Editing a nanobody against a SnoaL-like domain-containing protein

The target is a SnoaL-like domain-containing protein from Massarineae: MKLFPILSSTALFLSGVHAIAAGPSTREAITDTLLTFYRSLDLKSESLLRSTTTPDLVFDGTAFASIGVGAPDPMVGQDVIAPALIASLPMTTSHNLANLRVVFHLEGAKANVTAYVLAYHYKLLSEPAESTSNVYLMSNFVEGLARRESGVWKLERVRLEPFFQSGNLEVMGLGA

The starting binder is a nanobody, numbered sequentially along its chain: EVQLVESGGGLVQAGGSLRLSCVASGIDIKLLRVAWYRQPPGNERDWVATINFFFVKYADSVKGRFTVSRDNAKNTLYLQMNSLEPEDTATYYCWDGTSKIWGQGTLVTVSS

Co-folded model of the target and the binder:
């Protein structure tokens, strides 16, 4: 019985799998989770957002009180947050992340992932506008708390801290 | 079908406090842009505050005295009114920006 033609194919496959298994580091996987979370907002994809977050997700925007726009209480639960967050951003958006950093917790099952976010919001128009009246810009720090869940890193908490805002807040629907 | 029901209005002395509630049915208040409006006797309806997922914004006349919050478990929006003045006398309404539905209103009377 020739086990080795199969094992040789397996070994060649394992060599290819080993190259695939040397894919993203843990740090890369965690940063990819945060990047995908923001990509989901720009794509308006609730399913993609859910794939990056835990069922017990907490979303905390309370720090926005410091820039005079007020702040809702933190929202708790993926089933509440995911549809609400997507529905709140119906306009065209572009979330741009920089200064990504990962700090591992001692036990290795959790990590803080942080970034600077520059979020552009554009009012949907039948034709492009040439003024900033159709644009709202939010610059903020994001702190995600990621945990490993069934081999995948997911966000259990997202906290925002504002830097500044610019443009027309009516793009966000706050003018009544 | 969407319904909004305000409650908590009443008579209060100047300098006092009152909490209004707006209970939503047929829609999740956590997914909404929701506002408080008020209509003083004999006057037009004035905007008070709006809350959405990210922010809350207040009219200048109430900023620092009024606070909007919500309780998602009860599907309820709150308006906490402090340091009430006679000028705050009005019928208070909640409004849902998605469905364009108004509540029935609750009367607040502030006596001097």
């Amino acid at each position: 019985m020739k086990l080795f033609p199969i094992l040789s194919s397996t070994a060649l496959f394992l060599s290819g799998v080993h190259a695939i298994a040397a894919g993203p580091s843990t740090r890369e996987a965690i940063t990819d989770t945060l990047l995908t979370f923001y990509r989901s907002l720009d794509l308006k994809s609730e399913s993609l957002l859910r794939s990056t977050t835990t069922p017990d997700l907490v979303f905390d925007g309370t720090a926005f009180a410091s820039i005079g726009v007020g702040a809702p209480d933190p929202m708790v639960g993926q089933d509440v947050i995911a549809p609400a967050l997507i529905a709140s951003l119906p306009m065209t958006t572009s979330h741009n992340l920089a200064n990504l950093r990962v700090v591992f917790h001692l036990e290795g099952a959790k990590a803080n992932v942080t970034a600077y976010v520059l979020a552009y919001h554009y009012k949907l128009l039948s034709e492009p506008a040439e003024s900033t009246s159709n644009v709202y810009l939010m610059s903020n720090f994001v702190e995600g708390l990621a945990r490993r869940e069934s081999g995948v890193w997911k966000l259990e908490r997202v906290r925002l801290e504002p830097f500044f805002q610019s443009g027309n807040l009516e793009v966000m629907g706050l003018g009544a | 079908e969407v319904q909004l029901v305000e409650s908590g209005g009443g008579l209060v002395q100047a300098g006092g406090s009152l909490r209004l509630s707006c209970v939503a049915s047929g829609i999740d208040i956590k997914l909404l842009r929701v506002a408080w409006y008020r209509q003083p006797p004999g006057n037009e309806r004035d905007w008070v505050a709006t809350i959405n997922f990210f922010f809350v914004k207040y009219a200048d006349s109430v900023k620092g005295r009024f606070t909007v919050s919500r309780d998602n478990a009860k599907n309820t929006l709150y308006l906490q009114m402090n340091s009430l003045e006679p000028e705050d006398t009005a019928t208070y309404y909640c409004w849902d920006g998605t469905s364009k539905i108004w509540g029935q209103g609750t009367l607040v009377t502030v006596s001097s």

Nothing here is measured in a lab; all structures and outcomes are computed predictions.

In which direction do the binder edits Lys30 to Ala, Asn52 to Val and Gly97 to Lys shift affinity?

Result: Upward; predicted affinity rises sharply, and this mutant becomes the incumbent, the design to beat. In CDR1, Ala30 only grazes target Val80, where lysine packed. In CDR2, Val52 gives up a hydrogen bond to target Met172, keeps Leu174 and adds packing on Ser88. In CDR3, Lys97 reaches the backbone of target Gly175, where glycine made no steady contact. The whole pose also shifts, moving binder Arg33 to target Ala87, Ser88 and Pro90, so no single edit can take the credit.

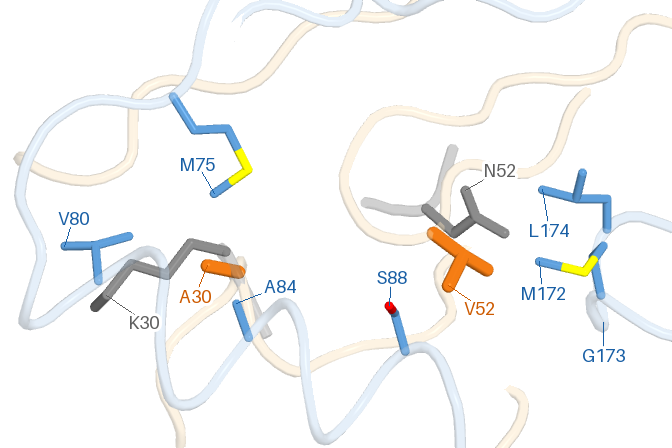
Asn52 to Val and Lys30 to Ala near target Val80, Ser88 and Leu174, with old side chains gray, new ones orange and target residues blue. Throughout, dashed lines are the polar contacts of just the one model drawn; a bond that most other predictions lack is treated as absent in the text.

Should we expect Thr50 to Leu, Phe55 to Tyr and Val56 to Ile to boost binding?

Result: No, expect a steep decline, so the incumbent stays. All three lie in CDR2. Leu50 still packs on target Leu174 but lacks the hydroxyl to bond with its backbone. Tyr55 loses target Met138 and brings a polar group into a greasy patch, a plausible cost. Ile56 keeps valine's contacts.

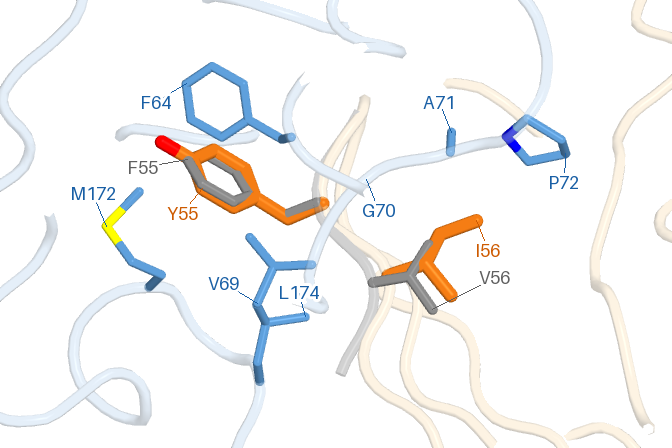
Phe55 to Tyr and Val56 to Ile beside target Phe64, Val69, Gly70 and Ala71.

Do Phe54 to Tyr, Val56 to Leu and Lys97 to Asn make the association less stable?

Result: Yes, it is predicted to be less stable, and the edits are dropped. Tyr54, in CDR2, keeps phenylalanine's contacts with target Phe59, Gly61, Phe64 and Leu160. Leu56 loses its packing on target Gly70. Asn97 no longer bonds to target Gly175, probably because it is too short.

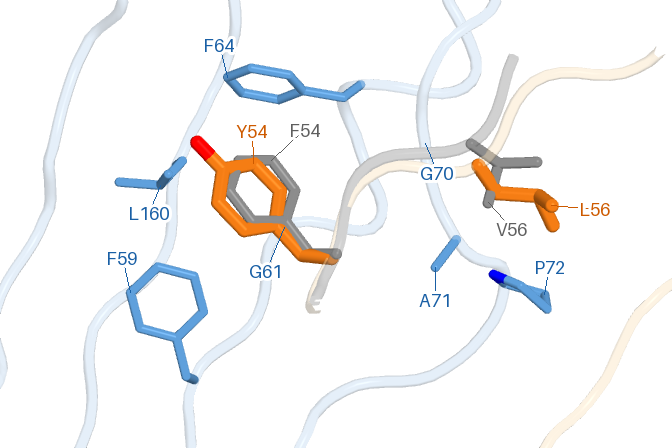
Phe54 to Tyr and Val56 to Leu near target Phe59, Phe64, Gly70 and Leu160.

What is the binding outcome of Asp28 to Pro and Ser99 to Asn?

Result: A predicted improvement, and both edits are carried forward. Neither position, in CDR1 and CDR3 respectively, steadily touches the target before or after. Elsewhere, binder Thr50 gains a hydrogen bond to target Gly175, and Lys97 gains one to Gly173. Proline may stiffen its loop, but any benefit appears indirect.

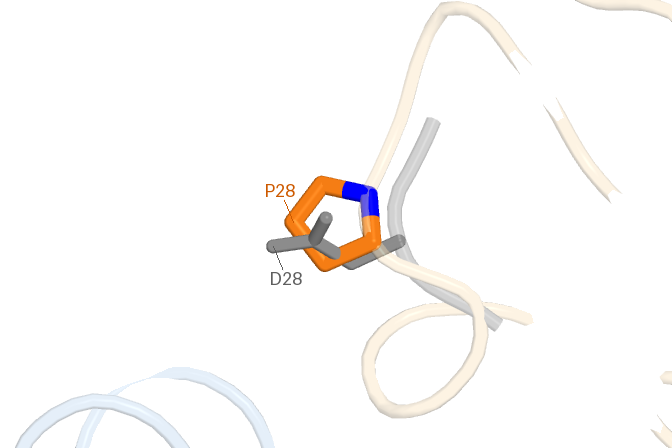
Asp28 to Pro, with no target residue close enough to be drawn.

With Leu31 to Trp, Phe54 to Tyr and Val56 to Met, does the binder hold on any differently?

Result: Yes, its modelled hold is much weaker, and the incumbent stands. Trp31, in CDR1, still rests on target Pro83 and Ala84, and the other new residues also keep their partners. However, the binder loses contacts from Thr50 to target Gly175, Lys57 to Leu174 and framework Thr67 to Pro72. The added bulk may unsettle the fit.

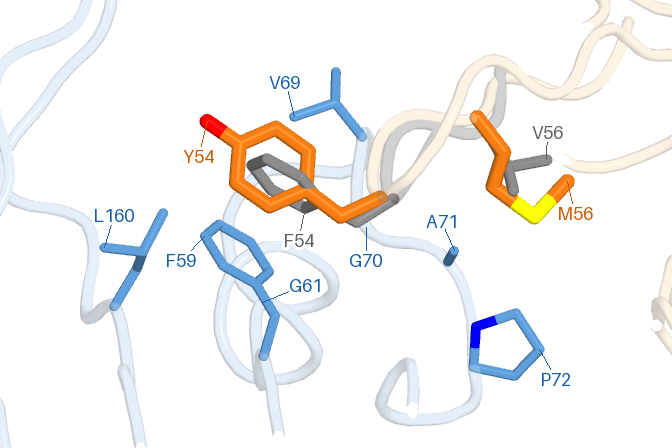
Phe54 to Tyr and Val56 to Met beside target Phe59, Gly61, Gly70 and Ala71.

Which way does affinity move with Leu31 to Ile, Phe53 to His and Lys97 to Gly?

Result: Downward; affinity likely drops a long way, so nothing is kept. Ile31 packs as leucine did. Phe53, in CDR2, fills a largely hydrophobic site; the smaller, polar histidine gains a hydrogen bond to target Ser88 but loses Phe59, Ile81 and Ala84. Gly97 has no side chain to bond with target Gly173 and Gly175. Either loss could matter.

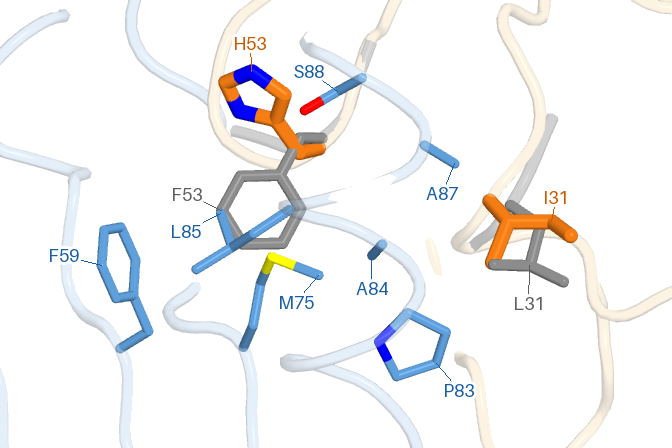
Phe53 to His and Leu31 to Ile near target Phe59, Pro83, Ala84 and Ser88.

Are Val52 to Lys and Phe54 to Trp likely to strengthen binding?

Result: No, a decline is predicted, and the incumbent remains. Lys52 gains hydrogen bonds to the backbone of target Ser88 and Met172 but leaves Leu174. The larger Trp54 trades target Phe64 for Met138. Binder Thr50 and Lys97 also lose their bonds to target Gly175 and Gly173, respectively, so the new polar contacts seem to come at a price.

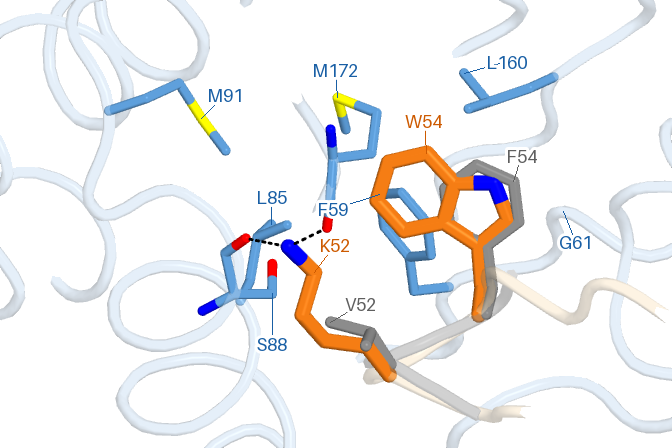
Phe54 to Trp and Val52 to Lys among target Phe59, Ser88, Leu160 and Met172.

Do Ile29 to Leu, Phe55 to Met and Lys57 to Arg destabilize the complex?

Result: No, the modelled complex becomes more stable, and this mutant is the new incumbent. Position 29, in CDR1, has no steady target contact either way. Arg57, in CDR2, lies on target Leu169 and Leu174 as lysine did. Met55 gives up target Phe64 and Met172, keeps Val69, Met138 and Leu174, and adds Tyr136. A flexible nonpolar chain may fit this patch better than a rigid ring, although the edit is not tested alone.

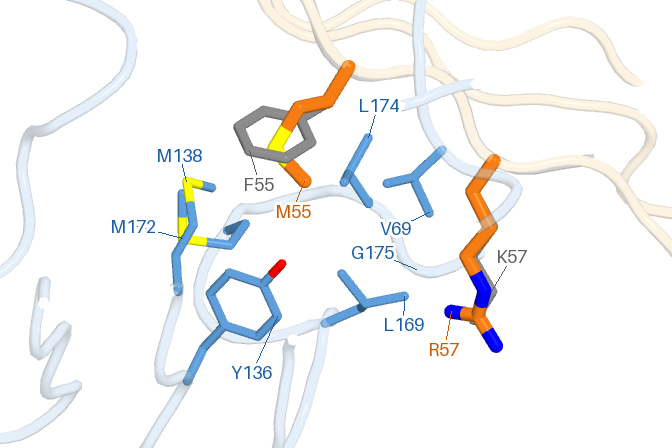
Phe55 to Met and Lys57 to Arg near target Tyr136, Met138, Leu169 and Leu174.

What happens to binding with Thr50 to Met and Val56 to Gln?

Result: A large predicted reduction, so both are discarded. Met50 packs on target Leu174 but loses threonine's hydrogen bond to Gly175. Gln56 keeps its backbone pairing with target Val69 and even adds a bond to Gly70. Compact side chains may suit these positions against the target's loops better than long ones.

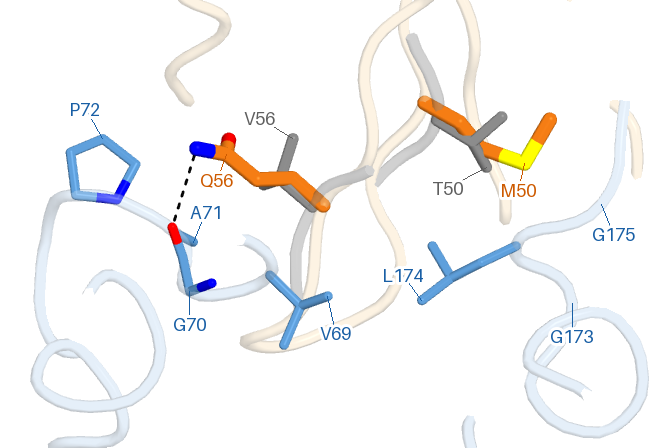
Val56 to Gln and Thr50 to Met beside target Val69, Gly70, Leu174 and Gly175.

If we swap in Phe53 to Tyr, Met55 to Tyr and Lys97 to Ile, does the binder's grip change?

Result: Yes, it is predicted to loosen greatly, and the incumbent stays. Tyr53 loses target Phe59, Met75, Ile81 and Leu85, lying instead along the helix at Ala84, Ala87 and Ser88. Tyr55 exchanges target Val69, Tyr136 and Met138 for Phe64 and Met172. Ile97 cannot make lysine's bonds to target Gly173, Gly175 and Ala176. Nonpolar packing and polar anchoring suffer together, so the blame cannot be divided.

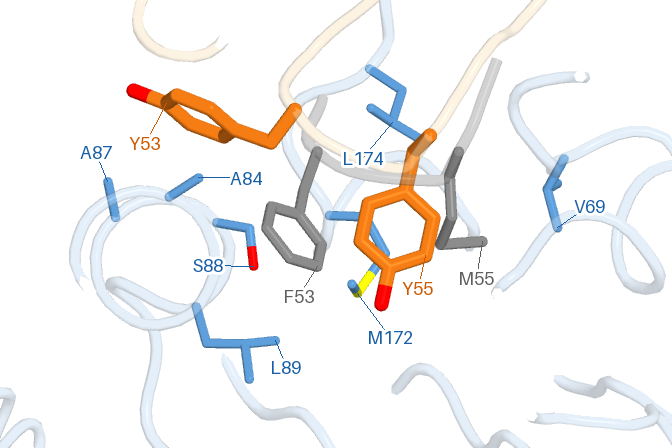
Phe53 to Tyr and Met55 to Tyr near target Val69, Ala84, Ser88 and Leu174.

In which direction do Arg33 to His, Phe53 to Tyr and Phe54 to His push affinity?

Result: Downward; computed affinity falls sharply, and none is retained. In CDR1, the shorter His33 only brushes the target, losing arginine's bond to Ala87 and packing on Pro90. His54 loses target Gly61, Met138 and Leu160. Tyr53 keeps all of phenylalanine's partners this time, so the visible damage lies with the histidines.

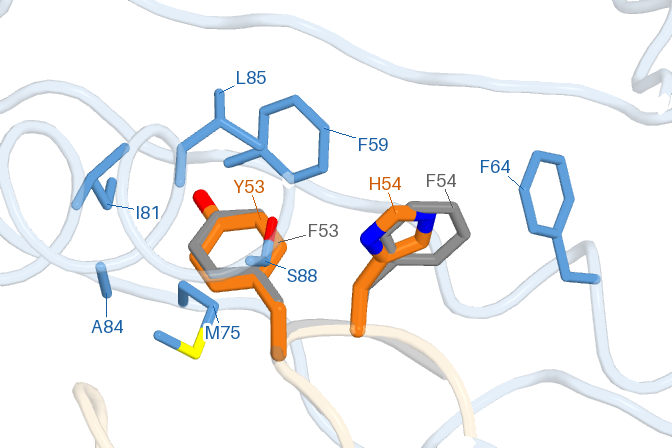
Phe53 to Tyr and Phe54 to His among target Phe59, Phe64, Met75 and Leu85.

Should Arg33 to Phe, Val52 to Gln and Phe54 to Leu improve binding?

Result: No, expect a large decline, leaving the incumbent in place. Phe33 packs on target Ser88, Pro90 and Gly173 but cannot bond to Ala87. Gln52 loses target Leu174, while Leu54 loses Phe64, Met138 and Leu160, suggesting that it underfills the site. A new salt bridge from binder Arg57 to target Glu170 does not appear to compensate.

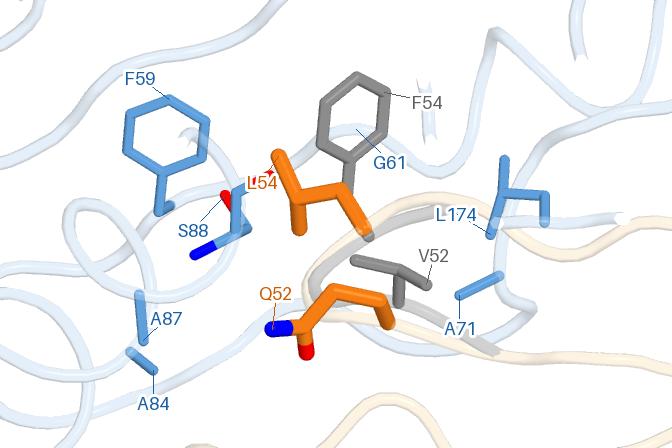
Phe54 to Leu and Val52 to Gln near target Phe59, Gly61, Ser88 and Leu174.

Is the association less stable with Met55 to Phe, Val56 to Met and Lys97 to Ala?

Result: Yes, far less stable in the prediction, so the edits are set aside. Phe55 regains target Phe64 but loses Tyr136, Met138 and Leu174. Met56 adds target Pro72, while Ala97 forfeits lysine's backbone bonds. Earlier incumbents carried Phe55, so the ring alone may not explain a fall this large.

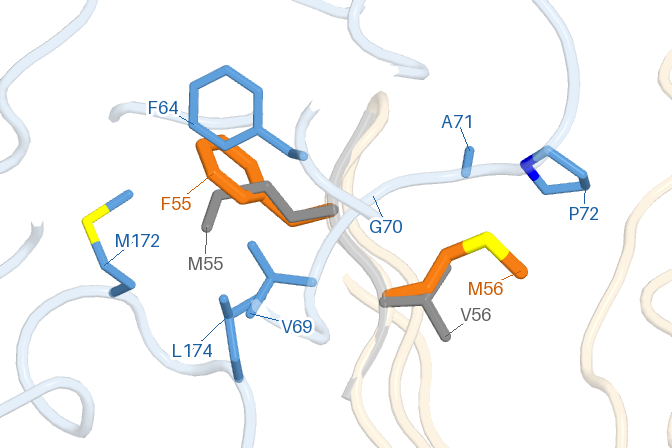
Met55 to Phe and Val56 to Met beside target Phe64, Val69, Pro72 and Leu174.

How does binding fare with Val52 to Ser and Met55 to Glu?

Result: A large reduction is predicted, and the incumbent holds. Ser52 only skims target Ser88 and Leu174, where valine packed. Glu55 retains target Leu174 but loses Val69, Tyr136 and Met138. Burying a carboxylate among nonpolar side chains is costly, which probably contributes.

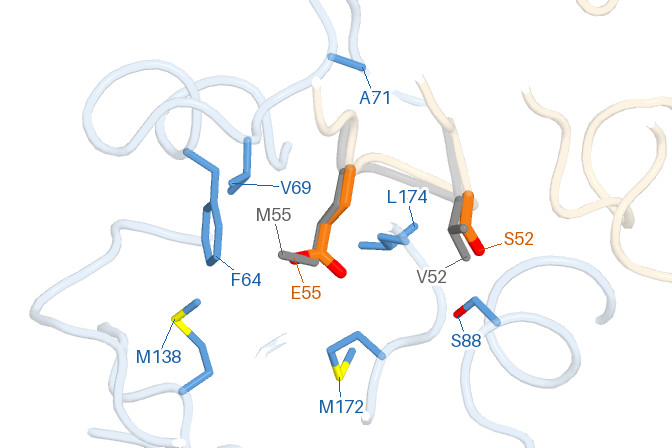
Met55 to Glu and Val52 to Ser near target Val69, Ser88, Met138 and Leu174.

Does the binder hold on differently with Val34 to Ile and Arg57 to Lys?

Result: Not really; predicted binding is about the same, and the incumbent is kept. Position 34, in CDR1, has no steady target contact with either residue. Lys57 packs on target Leu169 and Leu174 just as arginine does. Either long chain seems to serve, which suggests that Arg57 contributed little to the gain when it arrived.

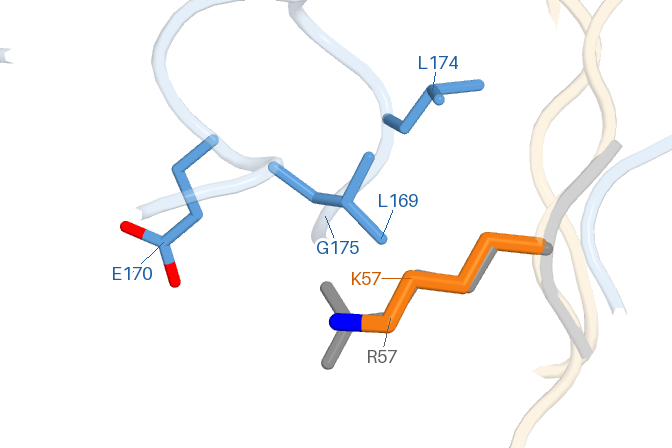
Arg57 to Lys beside target Leu169, Glu170 and Leu174.

Where does affinity go with Thr50 to Asp, Phe53 to Ile and Phe54 to Trp?

Result: Downward; it likely drops steeply, and the mutant is discarded. Asp50 and Trp54 keep their predecessors' contacts, though they add charge and bulk, respectively. Ile53 stays on target Ala84, Leu85 and Ser88 but misses Phe59, Met75 and Ile81. Being hydrophobic seems insufficient here without the reach of a ring.

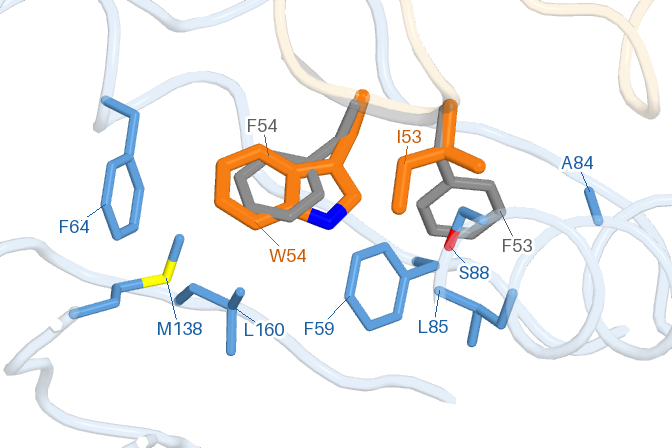
Phe54 to Trp and Phe53 to Ile among target Phe59, Phe64, Leu85 and Leu160.

Can we expect a boost from Ala30 to His, Phe53 to Tyr and Val56 to Ile?

Result: No, a large decline is expected, and the incumbent stays. His30 packs on target Val80 and Ala84, which alanine only grazed, but binder Leu31 loses Ala84. Tyr53 retains only target Leu85 and Ser88, perhaps because its hydroxyl suits the nonpolar site poorly. Ile56 loses its packing on target Gly70.

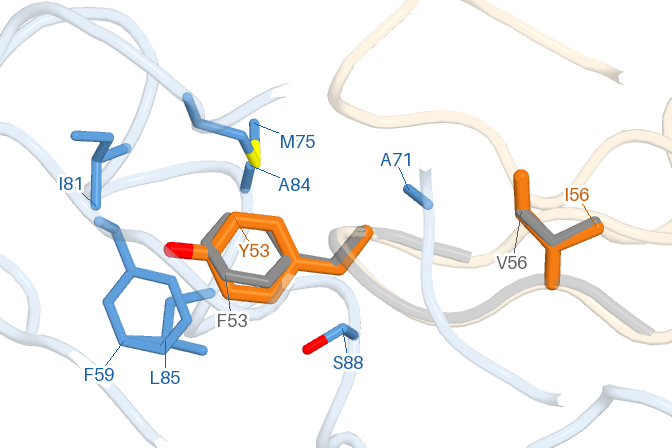
Phe53 to Tyr and Val56 to Ile near target Phe59, Ala71, Met75 and Leu85.

The best design overall carries Pro28, Leu29, Ala30, Val52, Met55, Arg57, Lys97 and Asn99. It has a confidently modelled interface and is predicted to bind far better than the start.

Its sequence is: EVQLVESGGGLVQAGGSLRLSCVASGIPLALLRVAWYRQPPGNERDWVATIVFFMVRYADSVKGRFTVSRDNAKNTLYLQMNSLEPEDTATYYCWDKTNKIWGQGTLVTVSS

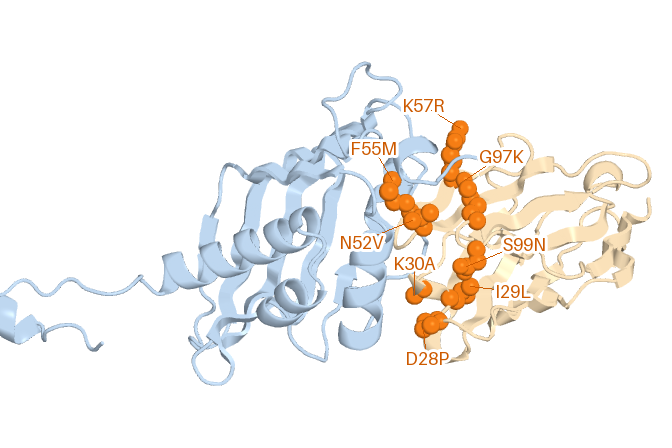
The final complex, with the target pale blue, the binder pale orange and side chains that differ from the start as orange spheres.

For this target, the predictions favor a hydrophobic CDR2, with the caution that every mutant combines several edits. Binder Phe53 covers target Phe59, Met75 and the helix from Ile81 to Ser88, while Phe54 meets Phe59, Phe64, Met138 and Leu160. Plain phenyl rings are preferred at both. Position 55 favors flexible, nonpolar methionine against target Val69, Tyr136, Met138 and Leu174. Compact valines suit positions 52 and 56, and the backbones of binder residues 54 and 56 pair with target Ala71 and Val69.

Around this core, the predictions favor side chains that bond to the target's backbone: Arg33 to Ala87, Thr50 to Gly175, and the long Lys97 to Gly173, Gly175 and Ala176. Position 57 accepts lysine or arginine. They argue against polar or charged groups at positions 52 to 55, larger residues at 50 and 56, and giving up Arg33 or Lys97. An extra hydrogen bond or salt bridge does not rescue any mutant that also loses core packing.